Designing a minibinder against a Chloroflexota phosphoglycerate mutase

The target was a phosphoglycerate mutase from Chloroflexota, or possibly one domain of it. Its site combined helical surfaces, a strand and several loops, with aromatic side chains among polar and charged ones.

Target sequence: MLILFYSFHTSSVDNEAGRASGHADVPLSALGRQQARELGQRYAAQPFDAVFSSDLQRAVLTAELAFADRLLPLVRDARLRECDYGNLTQAPFVQVERERRQHLMEPFPQGESVFMVVQRVGDFLRDILRDYDGKTIAVIGHGATRYGLEYWCHTASLEEIVFAPHEWRTSNIWRYEVQEENFTRRSFVP

Starting minibinder, 66 residues: MITKREAAERFLKALKEGNSSNFEDLLEATVEAFKREGIDVEEALPGMDYPYAVGRVKLLAEEVLK

This is the structural model for those sequences.
Amino acid sequence: MLILFYSFHTSSVDNEAGRASGHADVPLSALGRQQARELGQRYAAQPFDAVFSSDLQRAVLTAELAFADRLLPLVRDARLRECDYGNLTQAPFVQVERERRQHLMEPFPQGESVFMVVQRVGDFLRDILRDYDGKTIAVIGHGATRYGLEYWCHTASLEEIVFAPHEWRTSNIWRYEVQEENFTRRSFVP
Amino acid sequence: MITKREAAERFLKALKEGNSSNFEDLLEATVEAFKREGIDVEEALPGMDYPYAVGRVKLLAEEVLK
């Protein structure tokens, strides 16, 4: 069993402008950089074997600032990226949210579907389970990345996960248990 | 309990200054103040995760102070 602690990247310039960045490689805001250091303080008592992030700079810098004093392997993985919103890249977030229901299985034009993100997160989880079984890791990622973790680690449908009633979280820390059984229950046999 | 105007002012000040001290508590208190005073935060923030909530609450706060 792998233990995975998950956090979103901290505030970006696009978050503060109400834009959905997708794969646009925008920086953290001044607030976001300070929040990343505080996230590190919240993790200070938790031992980790490695830290993974998406390869987008807002996630990379969050991980670097949060774990700067820890001397841990910091590994980038593009499978942890936010959904690619294609033609809606950096569009107003409320527009992307309105259209998301239509793009759970069908890609955003020139982009990805939410389920394509779930699939690449699953590939990531299988690989790290092989290398980190019995270990504890941290992952810094995005909104759609968390949908993938919920999908593989729990039993709710993608629709239930994505459209659950909104609950504000103040901690920015989720905990998941990853094991082989998570993937076998999602297999189908024709 | 703080008013929606007081919450909006504190939230925007903290954001402008890059002050992260208790910022998550301030975000939660701001959302609660907005809900108490009739702002439909759920309609304005559908399916929004924490990183996107900062920007959306900022826009709501600016609207409150107009």

Each round edited the working design, meaning the best so far, and was compared with it. All structures and binding effects here were computed, and only experiments could confirm them.

Round 1 tried Val31Ile/Tyr50Leu/Tyr52Asn, which ranked about the same and was not kept. In the binder's second helix, isoleucine met target Trp168 as valine had. In the third, position 50 traded target Phe8 and Gln35 for Trp168, while Asn52 stayed against target Phe93 and added a hydrogen bond to Asn15. Gains and losses may have cancelled.

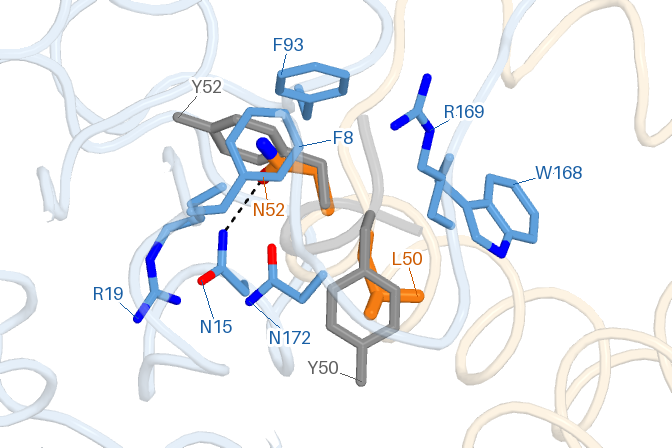
Tyr52Asn and Tyr50Leu near target Phe8, Asn15, Phe93 and Trp168, with old side chains gray, new ones orange and target residues blue. Each close-up shows one of several predicted models, with close polar atoms joined by dashes; the text counts only contacts that most of the models share.

In round 2, Gly18Ala/Gly47Gln/Pro51His ranked far better and became the working design. Pro51, in the binder's third helix, had rested on target Phe8 and His9. Histidine, whose ring can donate and accept hydrogen bonds, bonded to the target's His9 and Ser11 backbones and Ser11 side chain, and lay against Thr10 and Asn15. In the binder's loops, Ala18 reached target Ala30, while Gln47 made little contact. His51 seemed the likeliest contributor, but was not tested alone.

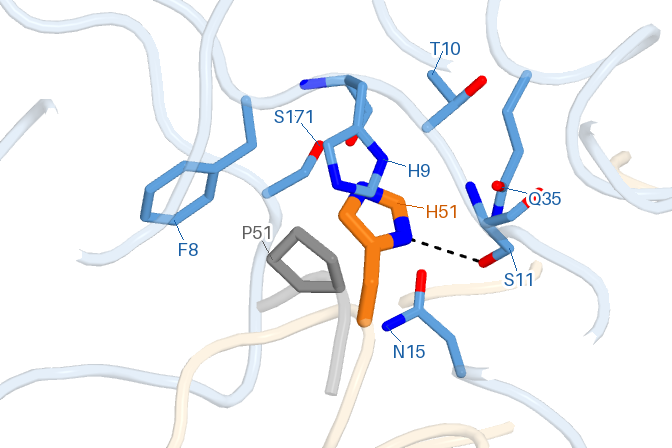
Pro51His beside target His9, Thr10, Ser11 and Asn15.

Round 3, Glu42Asn/Asp49Phe, was strongly disfavored by the calculation. Both edits removed loop acids: Glu42 had hydrogen-bonded to target Trp168 and paired with Arg169, and Asp49 had touched target Phe8. The variant could not be placed reliably, so its contacts were unknown.

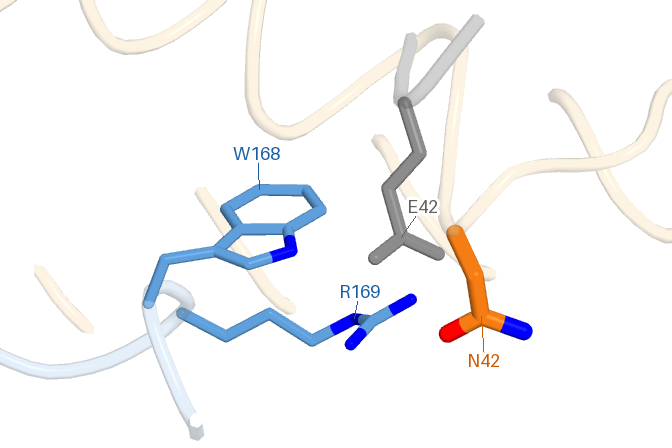
Glu42Asn near target Trp168 and Arg169, with the variant laid onto the earlier design's pose.

Round 4 made Ser20Glu/Gln47Gly/His51Gly and was predicted to diminish binding greatly. Gly51 lost histidine's hydrogen bonds and may have loosened the helix. Loop residue 20 exchanged its hydrogen bond to target Glu38 for a backbone bond to Gln34, and Gly47 gained a backbone bond to target His166. These replacements apparently fell short.

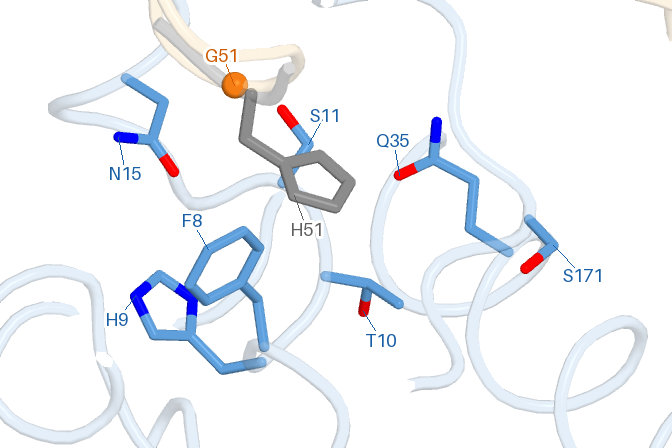
His51Gly beside target His9, Thr10, Ser11 and Asn15.

The round 5 variant, Met48Ser/Tyr50Asp, was expected to be a much weaker binder. Loop residue Met48 had covered target Phe93 and Trp168, and Tyr50 had stretched along the target loop from Trp168 to Ser171. Serine and aspartate hydrogen-bonded to target Arg146 and His166 respectively, but probably buried too little surface.

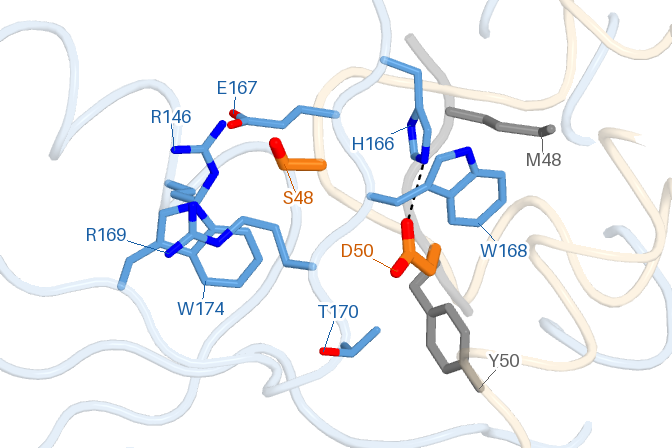
Tyr50Asp and Met48Ser near target Arg146, His166 and Trp168.

Tyr52Gln, in round 6, ranked worse. The tyrosine had spanned target Asn15, Ala20 and Phe93, whereas glutamine reached only Phe93. A broad ring seemed to suit this design, although Asn52 had been tolerated alongside other edits in the starting one.

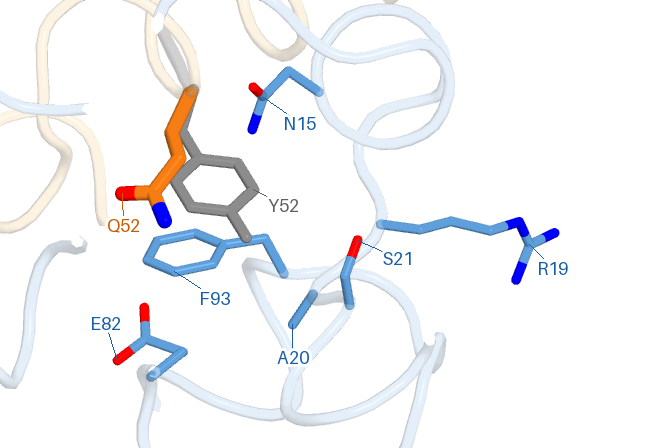
Tyr52Gln among target Asn15, Ala20 and Phe93.

Round 7 tested Tyr50Asp alone, and the predicted effect was strongly negative. Aspartate kept target Trp168 but lost Arg169, Thr170 and Ser171, so this edit could have accounted for much of round 5. Leucine may have been tolerated in round 1 because the binder's Tyr50 did not yet lie along this loop.

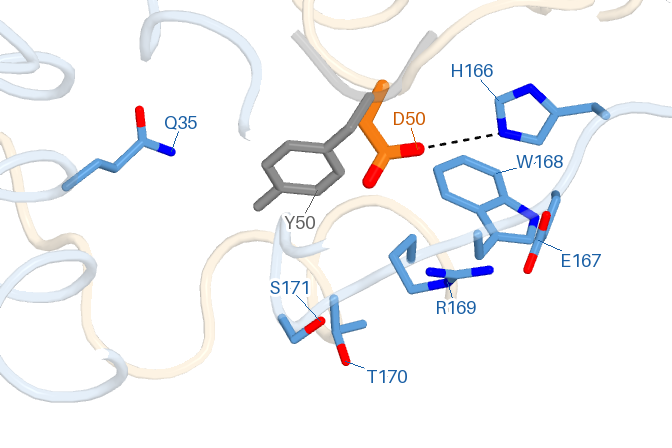
Tyr50Asp beside target Trp168, Arg169, Thr170 and Ser171.

Round 8, Leu15Ile, was favored by the calculation and carried forward. Either side chain, in the binder's first helix, only grazed target Glu16 and Leu31. Binder Ser20 gained contact with target Gln34, but the contacts did not clearly explain the improvement.

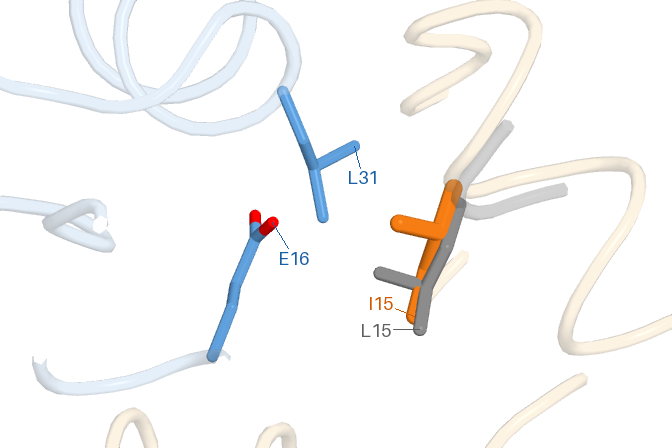
Leu15Ile near target Glu16 and Leu31.

In round 9, Phe23Met/Val54Ile was predicted to boost binding and joined the working design. Met23, in the second helix, sat on target Leu31 as phenylalanine had, while Ile54, in the third, remained peripheral. Binder His51 gained a hydrogen bond to target Gln35. The reshaped hydrophobic side chains may have let the helices settle differently, though neither edit was isolated.

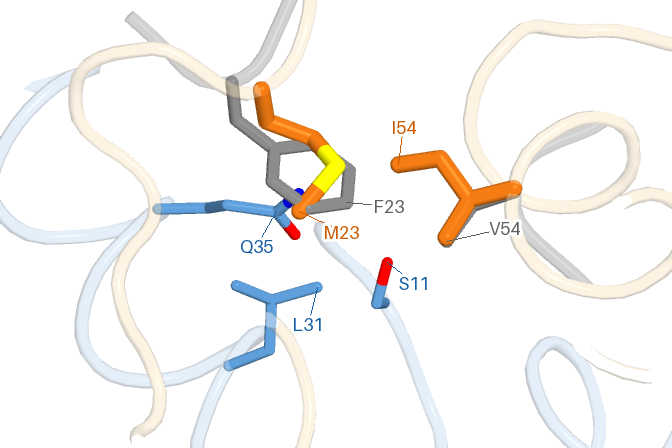
Phe23Met and Val54Ile near target Ser11, Leu31 and Gln35.

Round 10 introduced Ser21Val/Tyr50Phe, which ranked worse. Loop residue 21 lost its backbone hydrogen bond to target Glu38, and Phe50 retained only Trp168 of the target loop. Tyrosine's hydroxyl may help it lie along that polar stretch, but either edit could have been responsible.

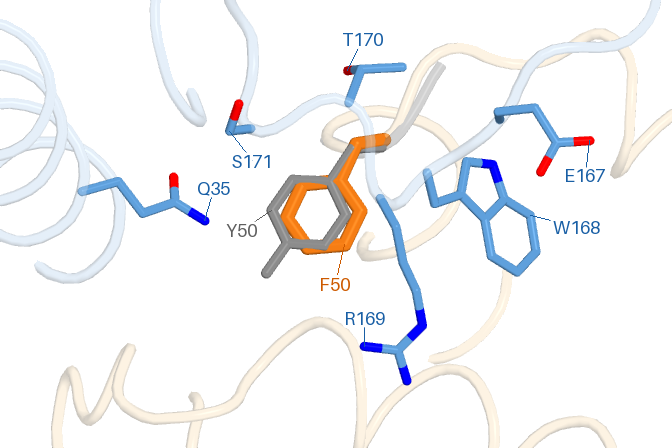
Tyr50Phe beside target Trp168, Arg169, Thr170 and Ser171.

For Leu27Ser/Glu28Asp, in round 11, the predicted effect was large and negative. Both second-helix positions kept their partners, with Ser27 on target Trp168 and Asp28 salt-bridged to target Arg169. However, binder Tyr50 lost target Arg169 and Ser171, and binder Glu24 lost its bond to the Ser171 backbone. The shorter side chains perhaps held this target loop less well.

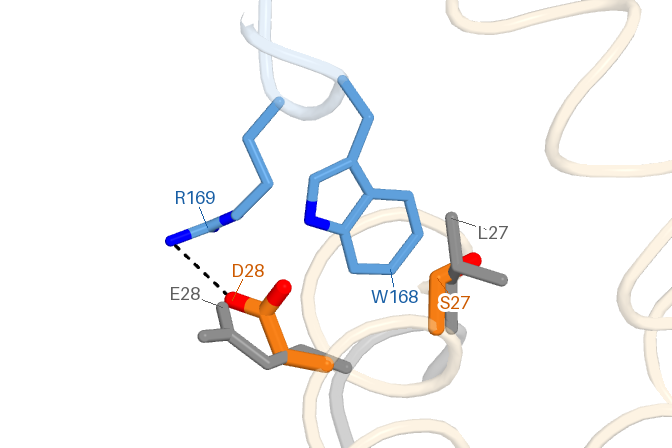
Glu28Asp and Leu27Ser facing target Trp168 and Arg169.

Round 12 made Leu45Ile, which the calculation disfavored. This loop leucine had leaned on target Trp168, and isoleucine scarcely reached it. Since the two are equal in size, branching nearer the backbone probably spoiled the fit.

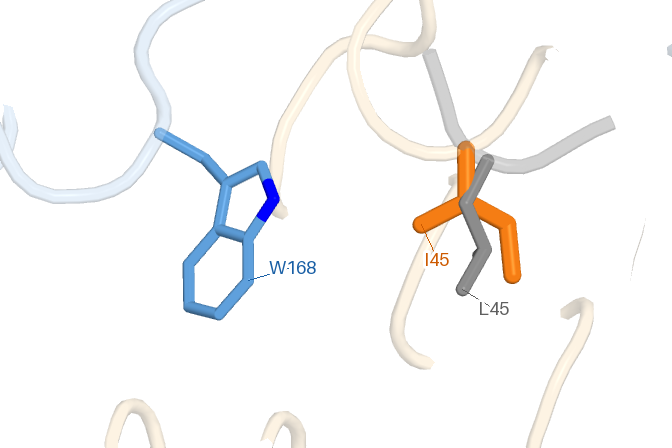
Leu45Ile next to target Trp168.

Ser20Met/Asp49Asn/His51Arg, in round 13, ranked far worse. Arg51 hydrogen-bonded to target His9 but lacked histidine's bonds to Ser11 and Gln35. Met20 gave up the bond to target Glu38 for wider packing, and Asn49 lost target His166. Extra bulk seemed a poor substitute for well-placed polar groups.

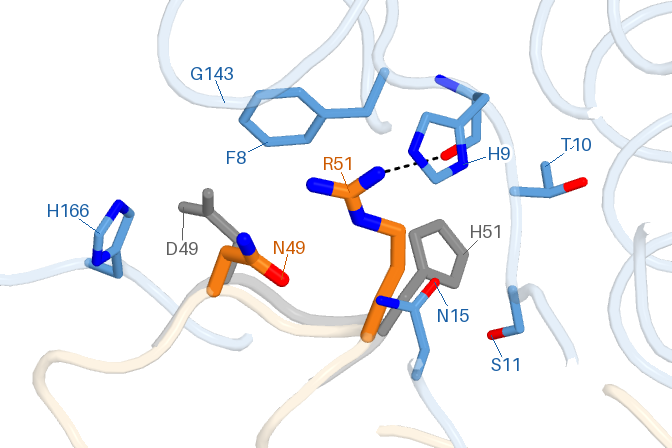
His51Arg and Asp49Asn near target Phe8, His9, Ser11 and His166.

Round 14, Ser20Glu/His51Gly, was expected to give a far weaker binder. As in round 4, the histidine's hydrogen bonds vanished, and an acid replaced the serine that had bonded to target Glu38, itself acidic. Binder Gln47 was retained this time, so its removal was not needed for a large drop.

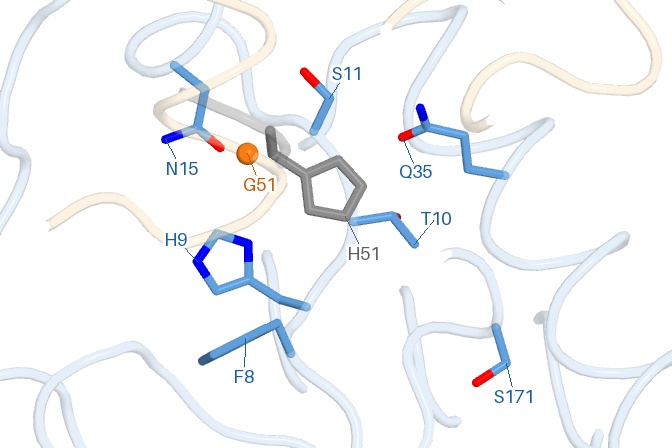
His51Gly near target His9, Ser11, Asn15 and Gln35.

In round 15, Ala18Leu/Ala53Met was predicted to diminish binding sharply. Leu18 added target Leu31 to its Ala30 contact, and Met53, in the third helix, stayed on target Trp168. Meanwhile binder Glu24 lost target Thr170 and Ser171, suggesting that one or both larger residues pushed the interface out of alignment.

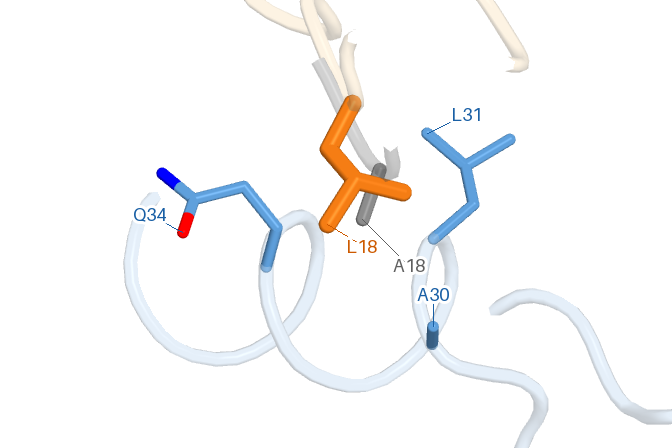
Ala18Leu beside target Ala30, Leu31 and Gln34.

Round 16 combined Met48Ser/Tyr50Ser/Leu59Asn and was heavily disfavored by the calculation. Ser48 largely withdrew from target Phe93. Ser50 gained a backbone hydrogen bond with target Trp168 but left the rest of that loop, while third-helix position 59 stayed marginal. As in round 5, lost packing was the probable cause.

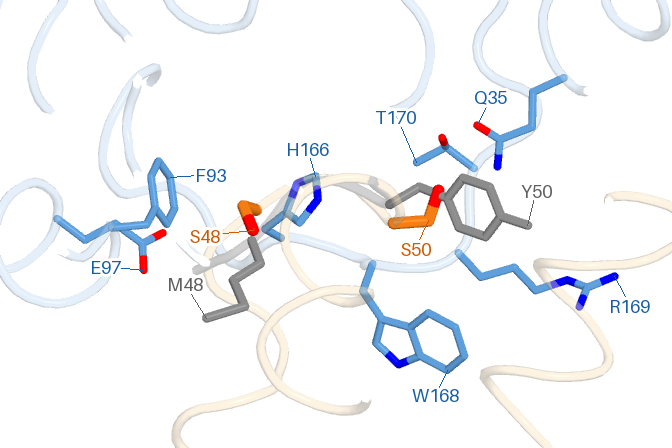
Tyr50Ser and Met48Ser near target Phe93, His166 and Trp168.

Round 17, Ser20Thr/Met23Phe/Ile54Val, ranked much worse. It undid round 9, with Phe23 still on target Leu31 and Val54 at the margin. Thr20 touched target Gln34 and Gln35 but, despite its hydroxyl, made no bond to Glu38. Because the drop exceeded round 9's gain, threonine probably added a cost of its own.

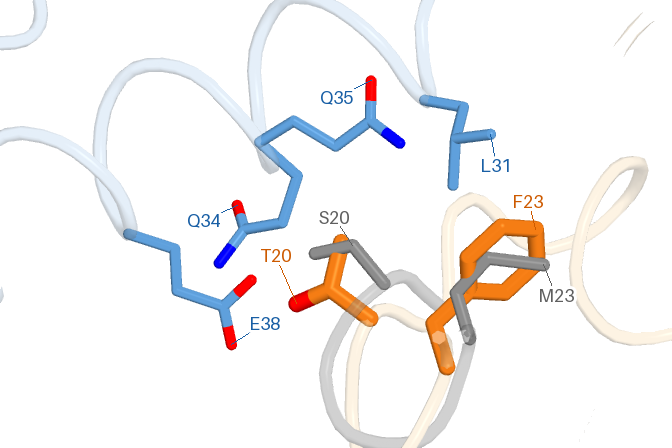
Ser20Thr and Met23Phe facing target Leu31, Gln34, Gln35 and Glu38.

With Gln47Arg/Tyr52Leu, in round 18, the predicted effect was negative. Arg47 turned glutamine's contact with target Glu97 into a salt bridge and reached Phe163. Leu52 kept target Phe93 but lost Asn15 and Arg19, including a hydrogen bond to the Arg19 backbone. In line with round 6, losing tyrosine may have outweighed the new charge pair.

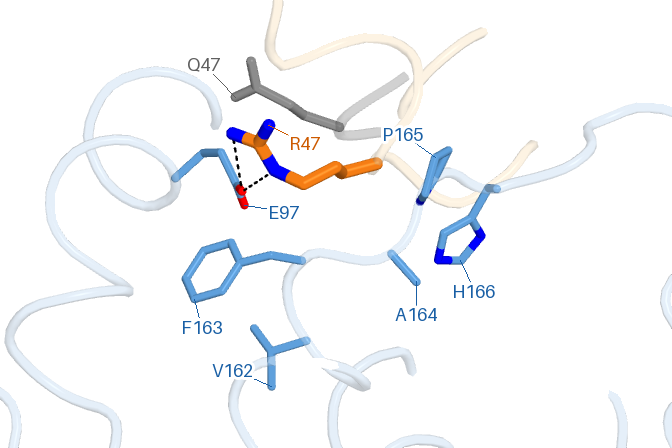
Gln47Arg near target Glu97, Phe163 and His166.

The best design overall came from round 9. It carried Leu15Ile/Gly18Ala/Phe23Met/Gly47Gln/Pro51His/Val54Ile, ranked far better than the start and had a confidently predicted interface.

Final sequence: MITKREAAERFLKAIKEANSSNMEDLLEATVEAFKREGIDVEEALPQMDYHYAIGRVKLLAEEVLK

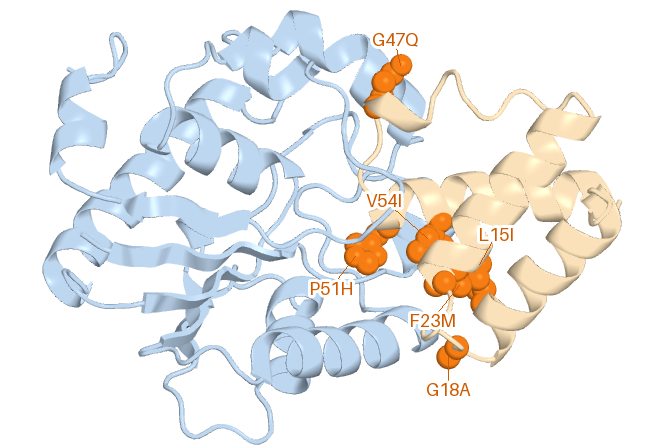
The whole final complex, with the target pale blue, the binder pale orange and side chains that differ from the start as orange spheres.

The predictions favored a binder centered on three neighboring rings with polar groups. His51 hydrogen-bonded to target His9, Ser11 and Gln35, Tyr50 lay along target Trp168 to Ser171, and Tyr52 bridged target Asn15, Arg19 and Phe93. Hydrophobic support came from binder Leu27, Val31, Leu45 and Ala53 around target Trp168, Met48 on target Phe93, and Met23 on target Leu31. The preferred polar partners were a small Ser20 for target Glu38, Glu28 for target Arg169, and Glu24 for target Thr170 and Ser171. Glu24 was never edited, but it lost contacts in nearly every disfavored variant.

Once this arrangement was in place, the predictions went against replacing any of the three rings or exchanging Leu45 for isoleucine. They also went against variants that replaced binder Ser20 or Asp49, shortened positions 27, 28, 42 or 48, or enlarged the alanines at 18 and 53, although those edits came in combinations and their individual costs remained uncertain.